Mutating a nanobody against a bacterial acylphosphatase

The starting design was a 117-residue nanobody sitting against the helices and adjoining loops of a bacterial acylphosphatase, with all three CDRs and part of its framework in contact. The structures and binding effects described here come from computer models, not experiments.

Target: MKRFRCYFSGRVQGVGFRFYVERAALGFPGLTGFVRNLADGRVEVVAEAEGPVLDAFLEALRGGDLGRNVRRLEVLEEKATGAFADFRITF

Starting nanobody: QVQLVESGGGLVQPGGSLRLSCAASRSLDNAVYVGWYRQAPGKERESVASHTSRGLELYADSVKGRFTISRDNAKNTVYLQMNSLKPEDTAVYYCTTFDGGYVQVSWGQGTQVTVSS

A model of the two together, with the target as the first chain:
């Protein structure tokens, strides 16, 4: 069980990117966390799952229609805490 | 739009097996994932199994070793083989897909699985 904290830069706000992330997350059993817009124009995704699941989830985000809007993705690995019950859009 | 139709549910005894089918109205070749989720009365939806475009087969811990997802691309069909069924597996089972865009499946009734003595 790991936690990834991800920052997506590019044309990622105002284009439905948060809904895109939430829909992608539904296909990954046991993946929990959140997605939100940041004031600096980035989108933050925090996700907890087993490492291979996190890798597949990020690849799904980058490979879909709105993945081409992403100019930079920064990923920080953190210790998982089990803090989330599901995956949600937050603010 | 993709329409998905689930079938194969029923009443079985504990320890029994069922095979669920999900027929898609068009090709699933470009799907990021195809998968199954379930919902029991009074409970949240639970993602159960998925098959990703990278070929990963993912399972909830509650079903690992008992359930197997598979797909037949020639028939546009996804299967869930459920073995060693337990009363806790009682739920309505739905299939779902994500193609990386806004495509959403038609709303169906799912297929009821009931595991009871």
């Amino acid at each position: 069980m790991k936690r990834f904290r991800c920052y997506f830069s590019g044309r990622v706000q105002g284009v439905g990117f948060r809904f895109y992330v939430e829909r992608a997350a539904l296909g990954f059993p046991g993946l929990t966390g959140f997605v939100r817009n940041l004031a600096d124009g980035r989108v933050e995704v925090v996700a907890e799952a087993e490492g291979p699941v996190l890798d597949a989830f990020l690849e799904a985000l980058r490979g879909g229609d709105l993945g081409r809007n992403v100019r930079r993705l920064e990923v920080l690995e953190e210790k998982a805490t089990g803090a989330f019950a599901d995956f949600r859009i937050t603010f | 739009q993709v329409q998905l139709v689930e079938s194969g549910g029923g009443l079985v005894q504990p320890g029994g097996s069922l095979r669920l089918s999900c027929a898609a109205s068009r090709s699933l070749d470009n799907a990021v994932y195809v998968g199954w989720y379930r919902q029991a009365p009074g409970k949240e939806r639970e993602s159960v199994a998925s098959h990703t475009s990278r070929g990963l087969e993912l399972y909830a811990d509650s079903v690992k070793g008992r359930f197997t997802i598979s797909r037949d691309n020639a028939k546009n069909t996804v299967y869930l083989q459920m073995n060693s069924l337990k009363p806790e597996d009682t739920a309505v089972y739905y299939c779902t897909t994500f193609d990386g865009g806004y495509v959403q499946v038609s709303w169906g009734q799912g297929t009821q699985v009931t595991v009871s003595s």

Numbering is sequential along each chain, with no antibody scheme. The binder's Phe98 lay against the target's helical Tyr20, Arg23 and Ala24. Binder Tyr33 and Ser50 hydrogen-bonded to target backbone around Gly27, binder Leu58 covered target Phe28 and Pro29, and binder Arg54 formed a salt bridge with target Glu59. All mutations were in the binder. Each design was made from the best design so far and compared with it, and mutations carried forward only where I say so.

The first design was Tyr33→Trp/Gly101→Arg, and computed binding went up sharply. In CDR1, Tyr33 had contacted target Ala24 and Gly27. Trp33 also reached Leu26, and its hydrogen bonds to target backbone involved Arg23 and Ala24 instead of Arg23 and Gly27. Position 101 in CDR3 only grazed target Asp65, before and after. The broader indole ring is the likelier source of the gain, although the pose also shifted. Both mutations were kept.

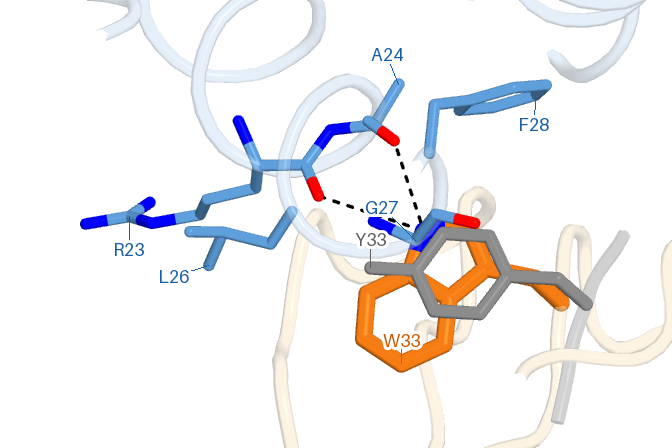
Tyr33→Trp beside target Arg23, Ala24, Leu26, Gly27 and Phe28, with the old side chain gray, the new one orange and the target blue. In every panel, a dashed line is a polar contact in that particular model; only those that persist from model to model count as bonds in the text.

With Ala31→Leu/Val103→Ile, computed binding rose again. Neither residue at CDR1 position 31 held a steady target contact. In CDR3, Ile103 kept valine's packing against target Phe19 and Tyr20 and its backbone hydrogen bond to Arg23, while extending to Gly16. An extra methylene plausibly filled this nonpolar patch better. The pair carried forward.

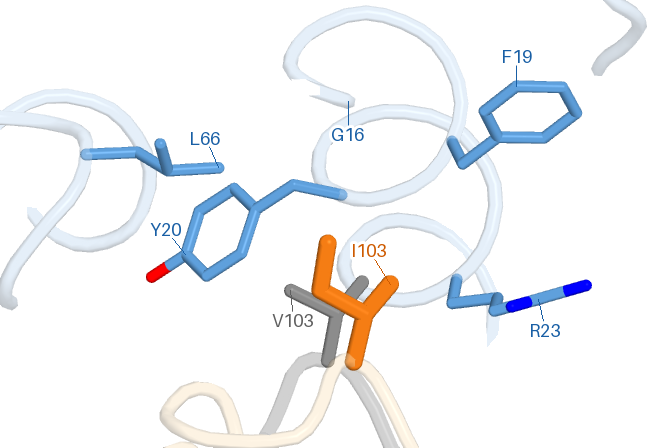
Val103→Ile with target Gly16, Phe19, Tyr20, Arg23 and Leu66.

Phe98→Tyr/Val105→Gln, both in CDR3, sent computed binding far down. Tyr98 retained the phenylalanine's contacts and added a hydrogen bond to the backbone of target Tyr20, while Gln105 lay against target Arg23 as valine had. Binder Ile103 lost its backbone bond to Arg23. Burying polar groups costs them their water, and the new hydrogen bond may not have repaid that.

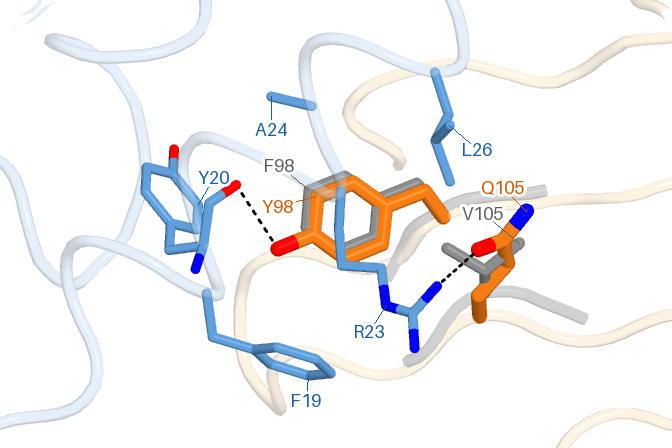
Phe98→Tyr/Val105→Gln near target Phe19, Tyr20, Arg23, Ala24 and Leu26.

Computed binding also fell steeply for Gly100→Glu/Arg101→Ser in CDR3. Gly100 had brushed target Tyr20, whereas Glu100 made a backbone-to-backbone hydrogen bond with target Asp65, which Ser101 scarcely reached. The pose moved, and binder Ile103 came away from target Gly16 and Phe19. Losing glycine's flexibility, or bringing an acid near Asp65, may have unsettled the loop.

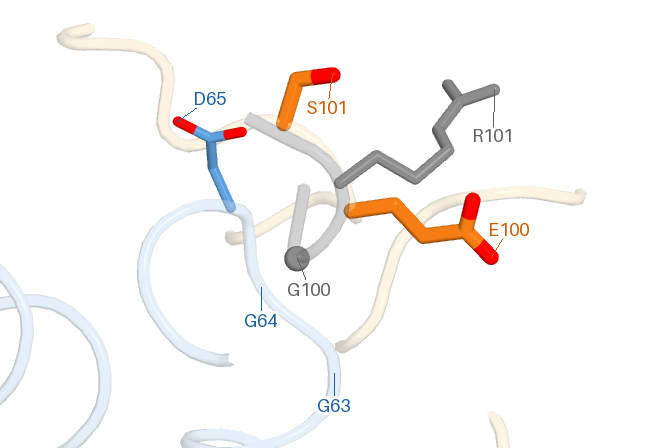
Gly100→Glu/Arg101→Ser near target Gly63, Gly64 and Asp65, with the old binder laid onto the new pose.

Next came Trp33→Tyr/Ile103→Pro, with a large drop in computed binding. In a shifted pose, tyrosine bonded to the backbone of target Gly27 and touched Phe28, giving up tryptophan's hold on Ala24 and Leu26. Pro103 still met target Phe19 and Tyr20 but lost Gly16 and the backbone bond to Arg23. Proline also lacks an amide hydrogen and restricts a loop, so either mutation could have contributed.

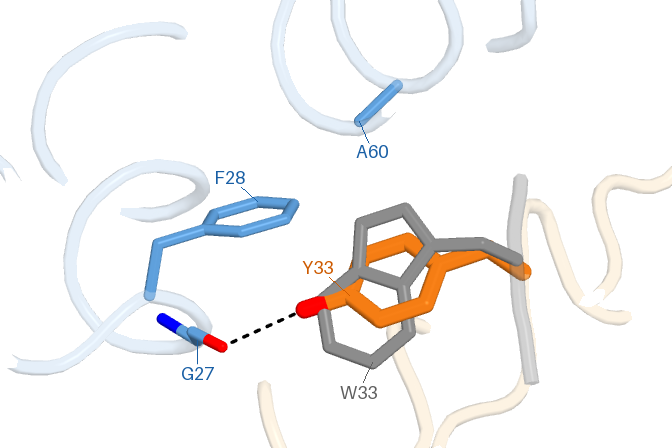
Trp33→Tyr near target Gly27, Phe28 and Ala60, with the old binder laid onto the new pose.

Ile103→Asp/Val105→Gly lowered computed binding greatly. Asp103 kept no steady contact where isoleucine had covered target Gly16, Phe19 and Tyr20, and Gly105 hardly reached target Arg23. The pose shifted too. A short carboxylate is a poor match for an aromatic patch, and glycine has no side chain to pack with.

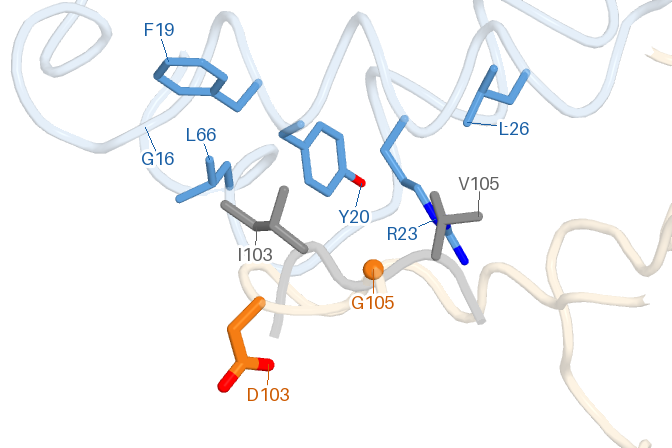
Ile103→Asp/Val105→Gly with target Gly16, Phe19, Tyr20, Arg23, Leu26 and Leu66.

For Tyr59→Asn/Phe98→Tyr, computed binding went far down. The model could not place this binder reliably, so there were no new contacts to interpret. Tyr59 in CDR2 had only skimmed target Pro29, while Phe98 had been central. That casts more suspicion on Tyr98 without isolating it.

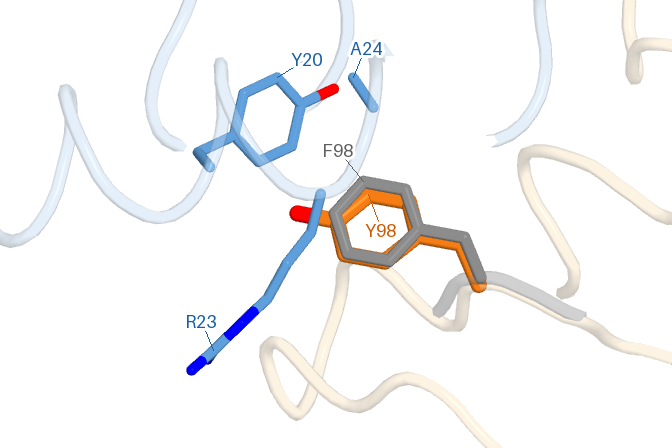
Phe98→Tyr near target Tyr20, Arg23 and Ala24, with the variant laid onto the earlier pose.

Ser50→Gly/Val105→Thr brought a heavy fall in computed binding. Ser50 in CDR2 had nestled against target Gly27 and bonded to its backbone, and glycine lost the bond and most of the contact. Thr105 still met target Arg23, but binder Tyr37 stopped packing against target Leu26, and Ile103 lost its backbone bond. The missing serine hydroxyl is a plausible cause, though threonine's polarity may also have mattered.

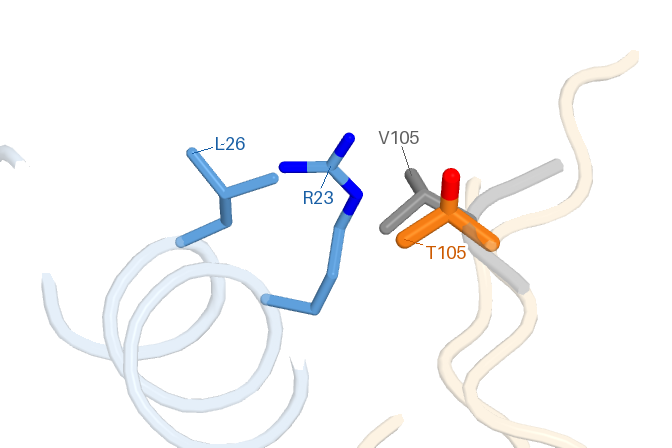
Val105→Thr beside target Arg23 and Leu26.

Tyr59→Phe/Arg101→Pro left computed binding about level. Phe59 stayed at the fringe of target Pro29, and Pro101 rested against target Asp65, which arginine had only grazed. Apparently neither the hydroxyl at 59 nor the charge at 101 was essential, which supports Trp33 as the source of the first gain. The best design so far was unchanged.

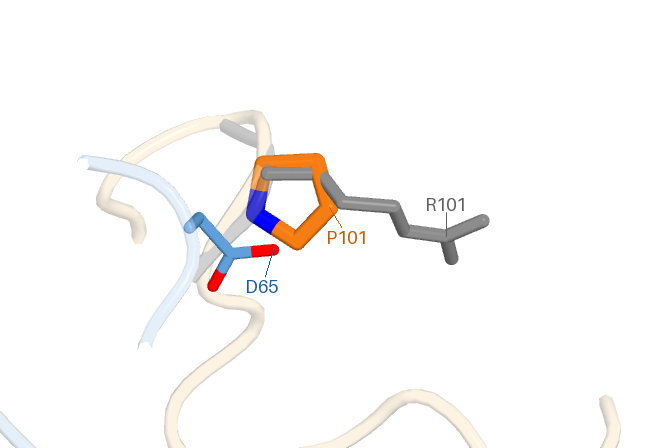
Arg101→Pro beside target Asp65.

Computed binding dropped a long way with Phe98→Tyr/Ile103→Val. Tyr98 again bonded to the backbone of target Tyr20, this time losing its packing against that residue, and Val103 no longer reached target Gly16. The fall was larger than the earlier gain that came with isoleucine, suggesting that the tyrosine carried a cost of its own.

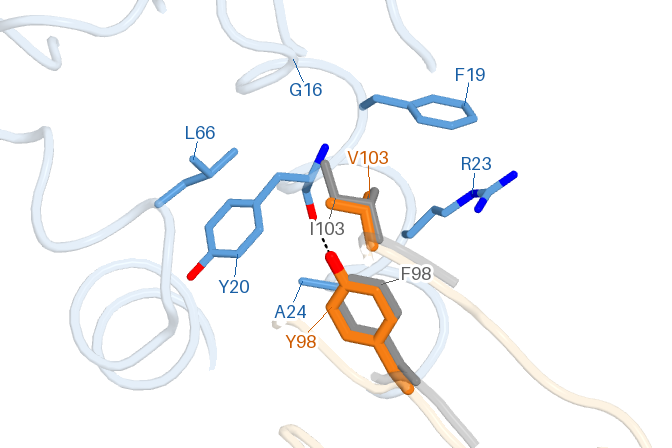
Phe98→Tyr/Ile103→Val with target Gly16, Phe19, Tyr20, Arg23, Ala24 and Leu66.

Ser50→Val/Ile103→Glu took computed binding down sharply. Val50 touched target Gly27 and Pro29 but lacked serine's hydrogen bond, and binder Leu58 lost Pro29. Glu103 made only glancing contacts in place of isoleucine's packing, with no salt bridge to nearby target Arg23. Binder Asp61 also came close to the like charge of target Glu50. Both new side chains seem mismatched, one too nonpolar and the other too polar.

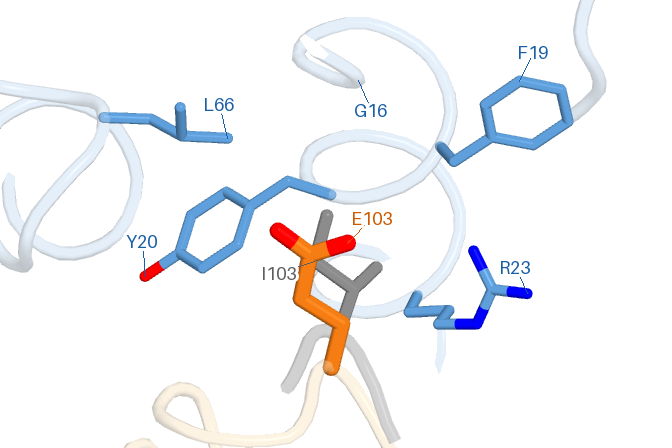
Ile103→Glu with target Gly16, Phe19, Tyr20, Arg23 and Leu66.

The design with Phe98→Tyr/Gly100→Ser showed a major decline in computed binding. No dependable pose emerged, so contacts cannot explain it. Both mutations added hydroxyls to a part of CDR3 that had faced target Tyr20, and their effects could not be separated.

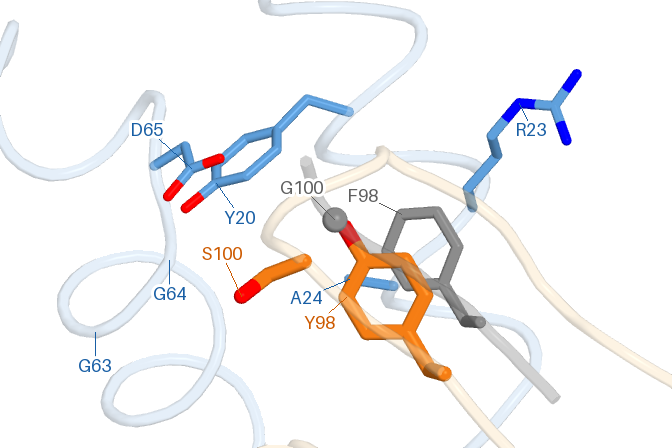
Phe98→Tyr/Gly100→Ser near target Tyr20, Arg23, Ala24, Gly63, Gly64 and Asp65.

After Arg54→Ser/Ile103→Ala, computed binding went down. Ser54 in CDR2 gave up the salt bridge and packing with target Glu59. Ala103 kept target Tyr20 and the backbone bond to Arg23 but fell short of Gly16 and Phe19. A methyl group probably left that patch underfilled, although this design could not separate that from the lost charge pair.

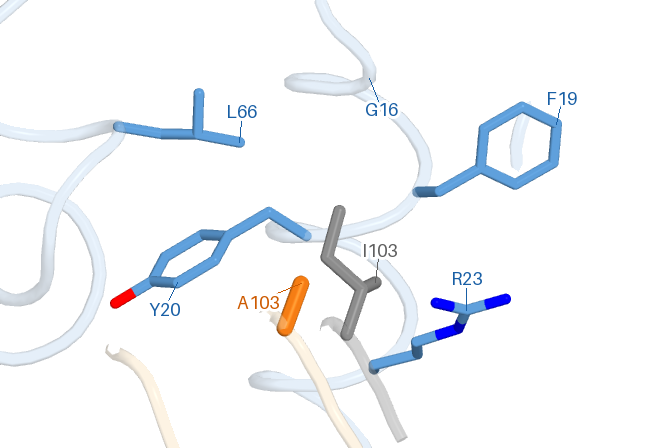
Ile103→Ala with target Gly16, Phe19, Tyr20, Arg23 and Leu66.

Arg54→Ala/Leu56→Val, both in CDR2, raised computed binding. Ala54 lost the salt bridge to target Glu59, and Val56 stayed only lightly in touch with the helix at target Ala56 and Glu59. The added contacts were elsewhere: binder Leu58 gained target Val53 and Ala56, and Trp33 gained target Phe28, though Ile103 lost its backbone bond. Exposed salt bridges often contribute little, and smaller side chains may have let the neighbors settle closer. This became the best design so far.

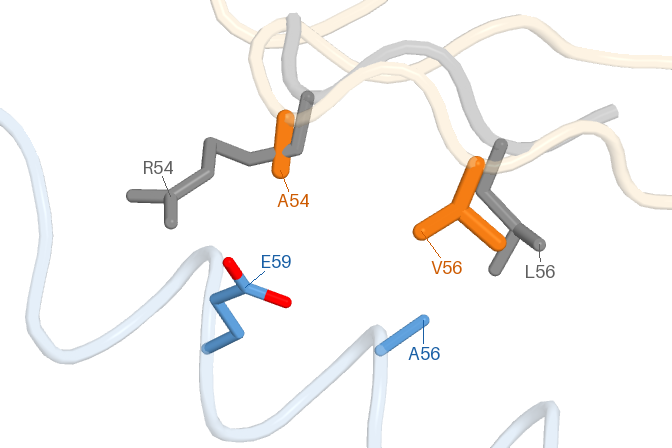
Arg54→Ala/Leu56→Val beside target Ala56 and Glu59.

With Ser50→Met/Phe98→Tyr, computed binding fell a great deal. The binder's placement was too uncertain to read contacts from. Methionine is long and cannot replace serine's hydrogen bond to target Gly27, but Tyr98 had accompanied large losses with other partners too.

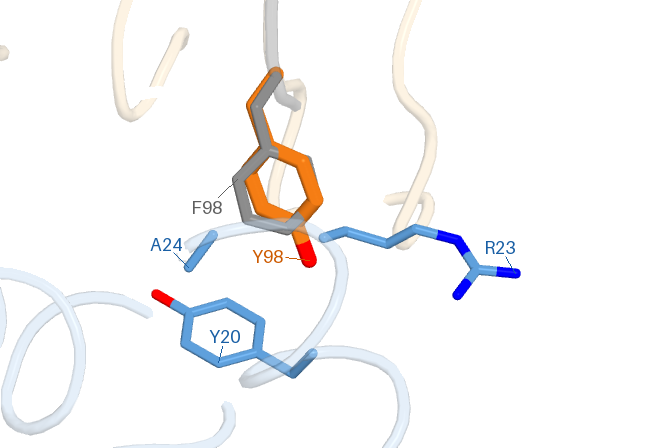
Phe98→Tyr near target Tyr20, Arg23 and Ala24, with the variant laid onto the earlier pose.

Val56→Leu/Phe98→Asp pushed computed binding far down. Again the model found no trustworthy arrangement. Leu56 had been tolerated in earlier designs, so the likelier problem was a small acid replacing the ring that covered target Tyr20, Arg23 and Ala24.

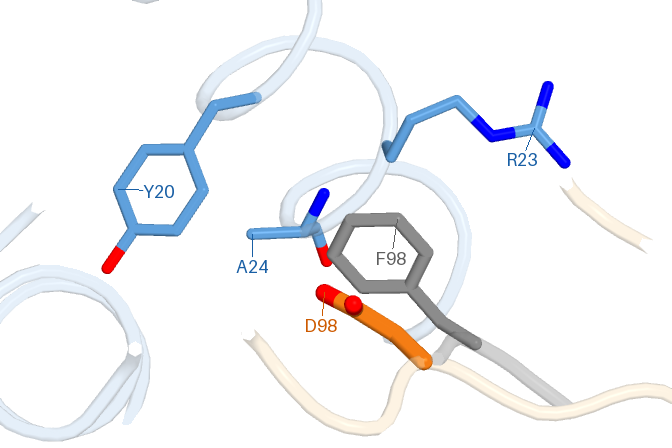
Phe98→Asp near target Tyr20, Arg23 and Ala24.

Computed binding sank heavily with Phe98→Val/Gly100→Tyr. The pose was unresolved, leaving only chemical inference. Valine is nonpolar but lacks phenylalanine's reach and flat face, while a tyrosine at 100 could crowd a loop that had glycine beside target Tyr20.

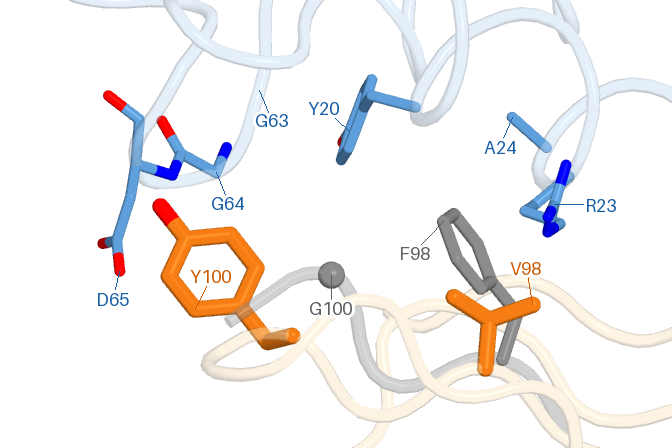
Phe98→Val/Gly100→Tyr near target Tyr20, Arg23, Ala24, Gly63, Gly64 and Asp65, with the variant laid onto the earlier pose.

Ser50→Tyr/Ile103→Leu produced a large decrease in computed binding. Tyr50 touched target Gly27 without the hydrogen bond. Leu103 kept target Phe19 and Tyr20 and regained the backbone bond to Arg23, but missed Gly16. Binder Trp33, Tyr37 and Leu58 lost their packing against target Phe28, Leu26 and Val53 respectively, and binder Asp99 approached the like charge of target Asp65. The bulky tyrosine may have wedged the surfaces apart.

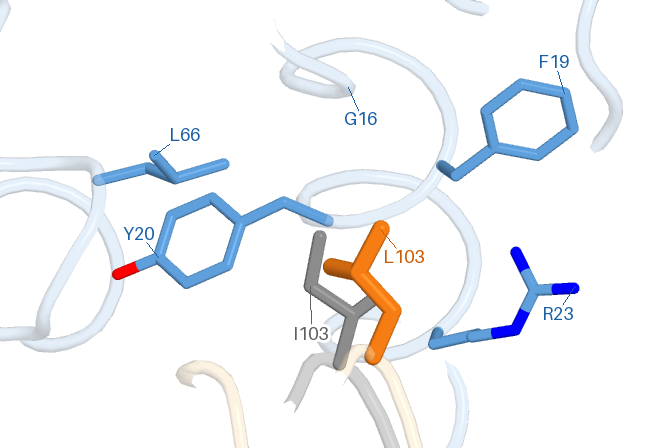
Ile103→Leu with target Gly16, Phe19, Tyr20, Arg23 and Leu66.

The best design overall carried Ala31→Leu/Tyr33→Trp/Arg54→Ala/Leu56→Val/Gly101→Arg/Val103→Ile. Its computed binding was far above that of the start, and its interface was predicted with confidence.

Final nanobody: QVQLVESGGGLVQPGGSLRLSCAASRSLDNLVWVGWYRQAPGKERESVASHTSAGVELYADSVKGRFTISRDNAKNTVYLQMNSLKPEDTAVYYCTTFDGRYIQVSWGQGTQVTVSS

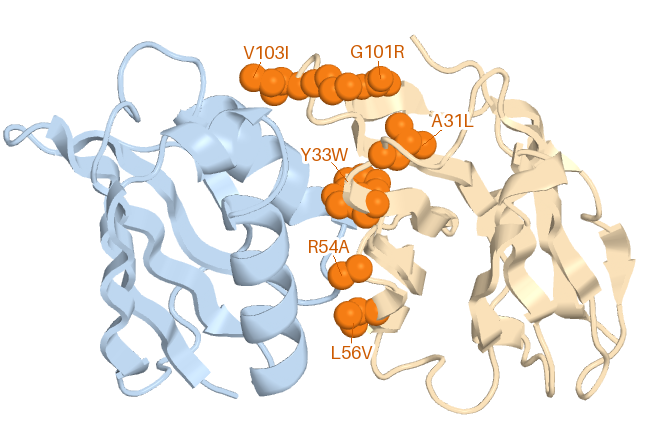
The whole final complex, with the target pale blue, the binder pale orange and the side chains that differ from the start as orange spheres.

The predictions favor close, largely nonpolar packing along the target from Gly16 to Pro29, secured by hydrogen bonds to its backbone. Since mutations came in pairs, the preferences at single positions are inferences. In CDR3, they point to Phe98 against target Tyr20, Arg23 and Ala24, Ile103 across Gly16, Phe19 and Tyr20, and a nonpolar Val105 against Arg23 and Leu26. In CDR1, they favor the broad ring of Trp33, bonded to target Ala24 and covering Leu26 through Phe28. In CDR2, they favor the small hydroxyl of Ser50 at target Gly27, with compact residues at 54 and 56 and Leu58 against target Phe28, Pro29, Val53 and Ala56. Framework Tyr37 and Ser47 complete the surface at target Leu26 and Pro29, though neither was varied.

The predictions argue against acids or smaller residues at 103 and against replacing Ser50, Gly100 or Phe98, even when a tyrosine at 98 offers an extra hydrogen bond. They show little need for a salt bridge to target Glu59 or for a positive charge near target Asp65.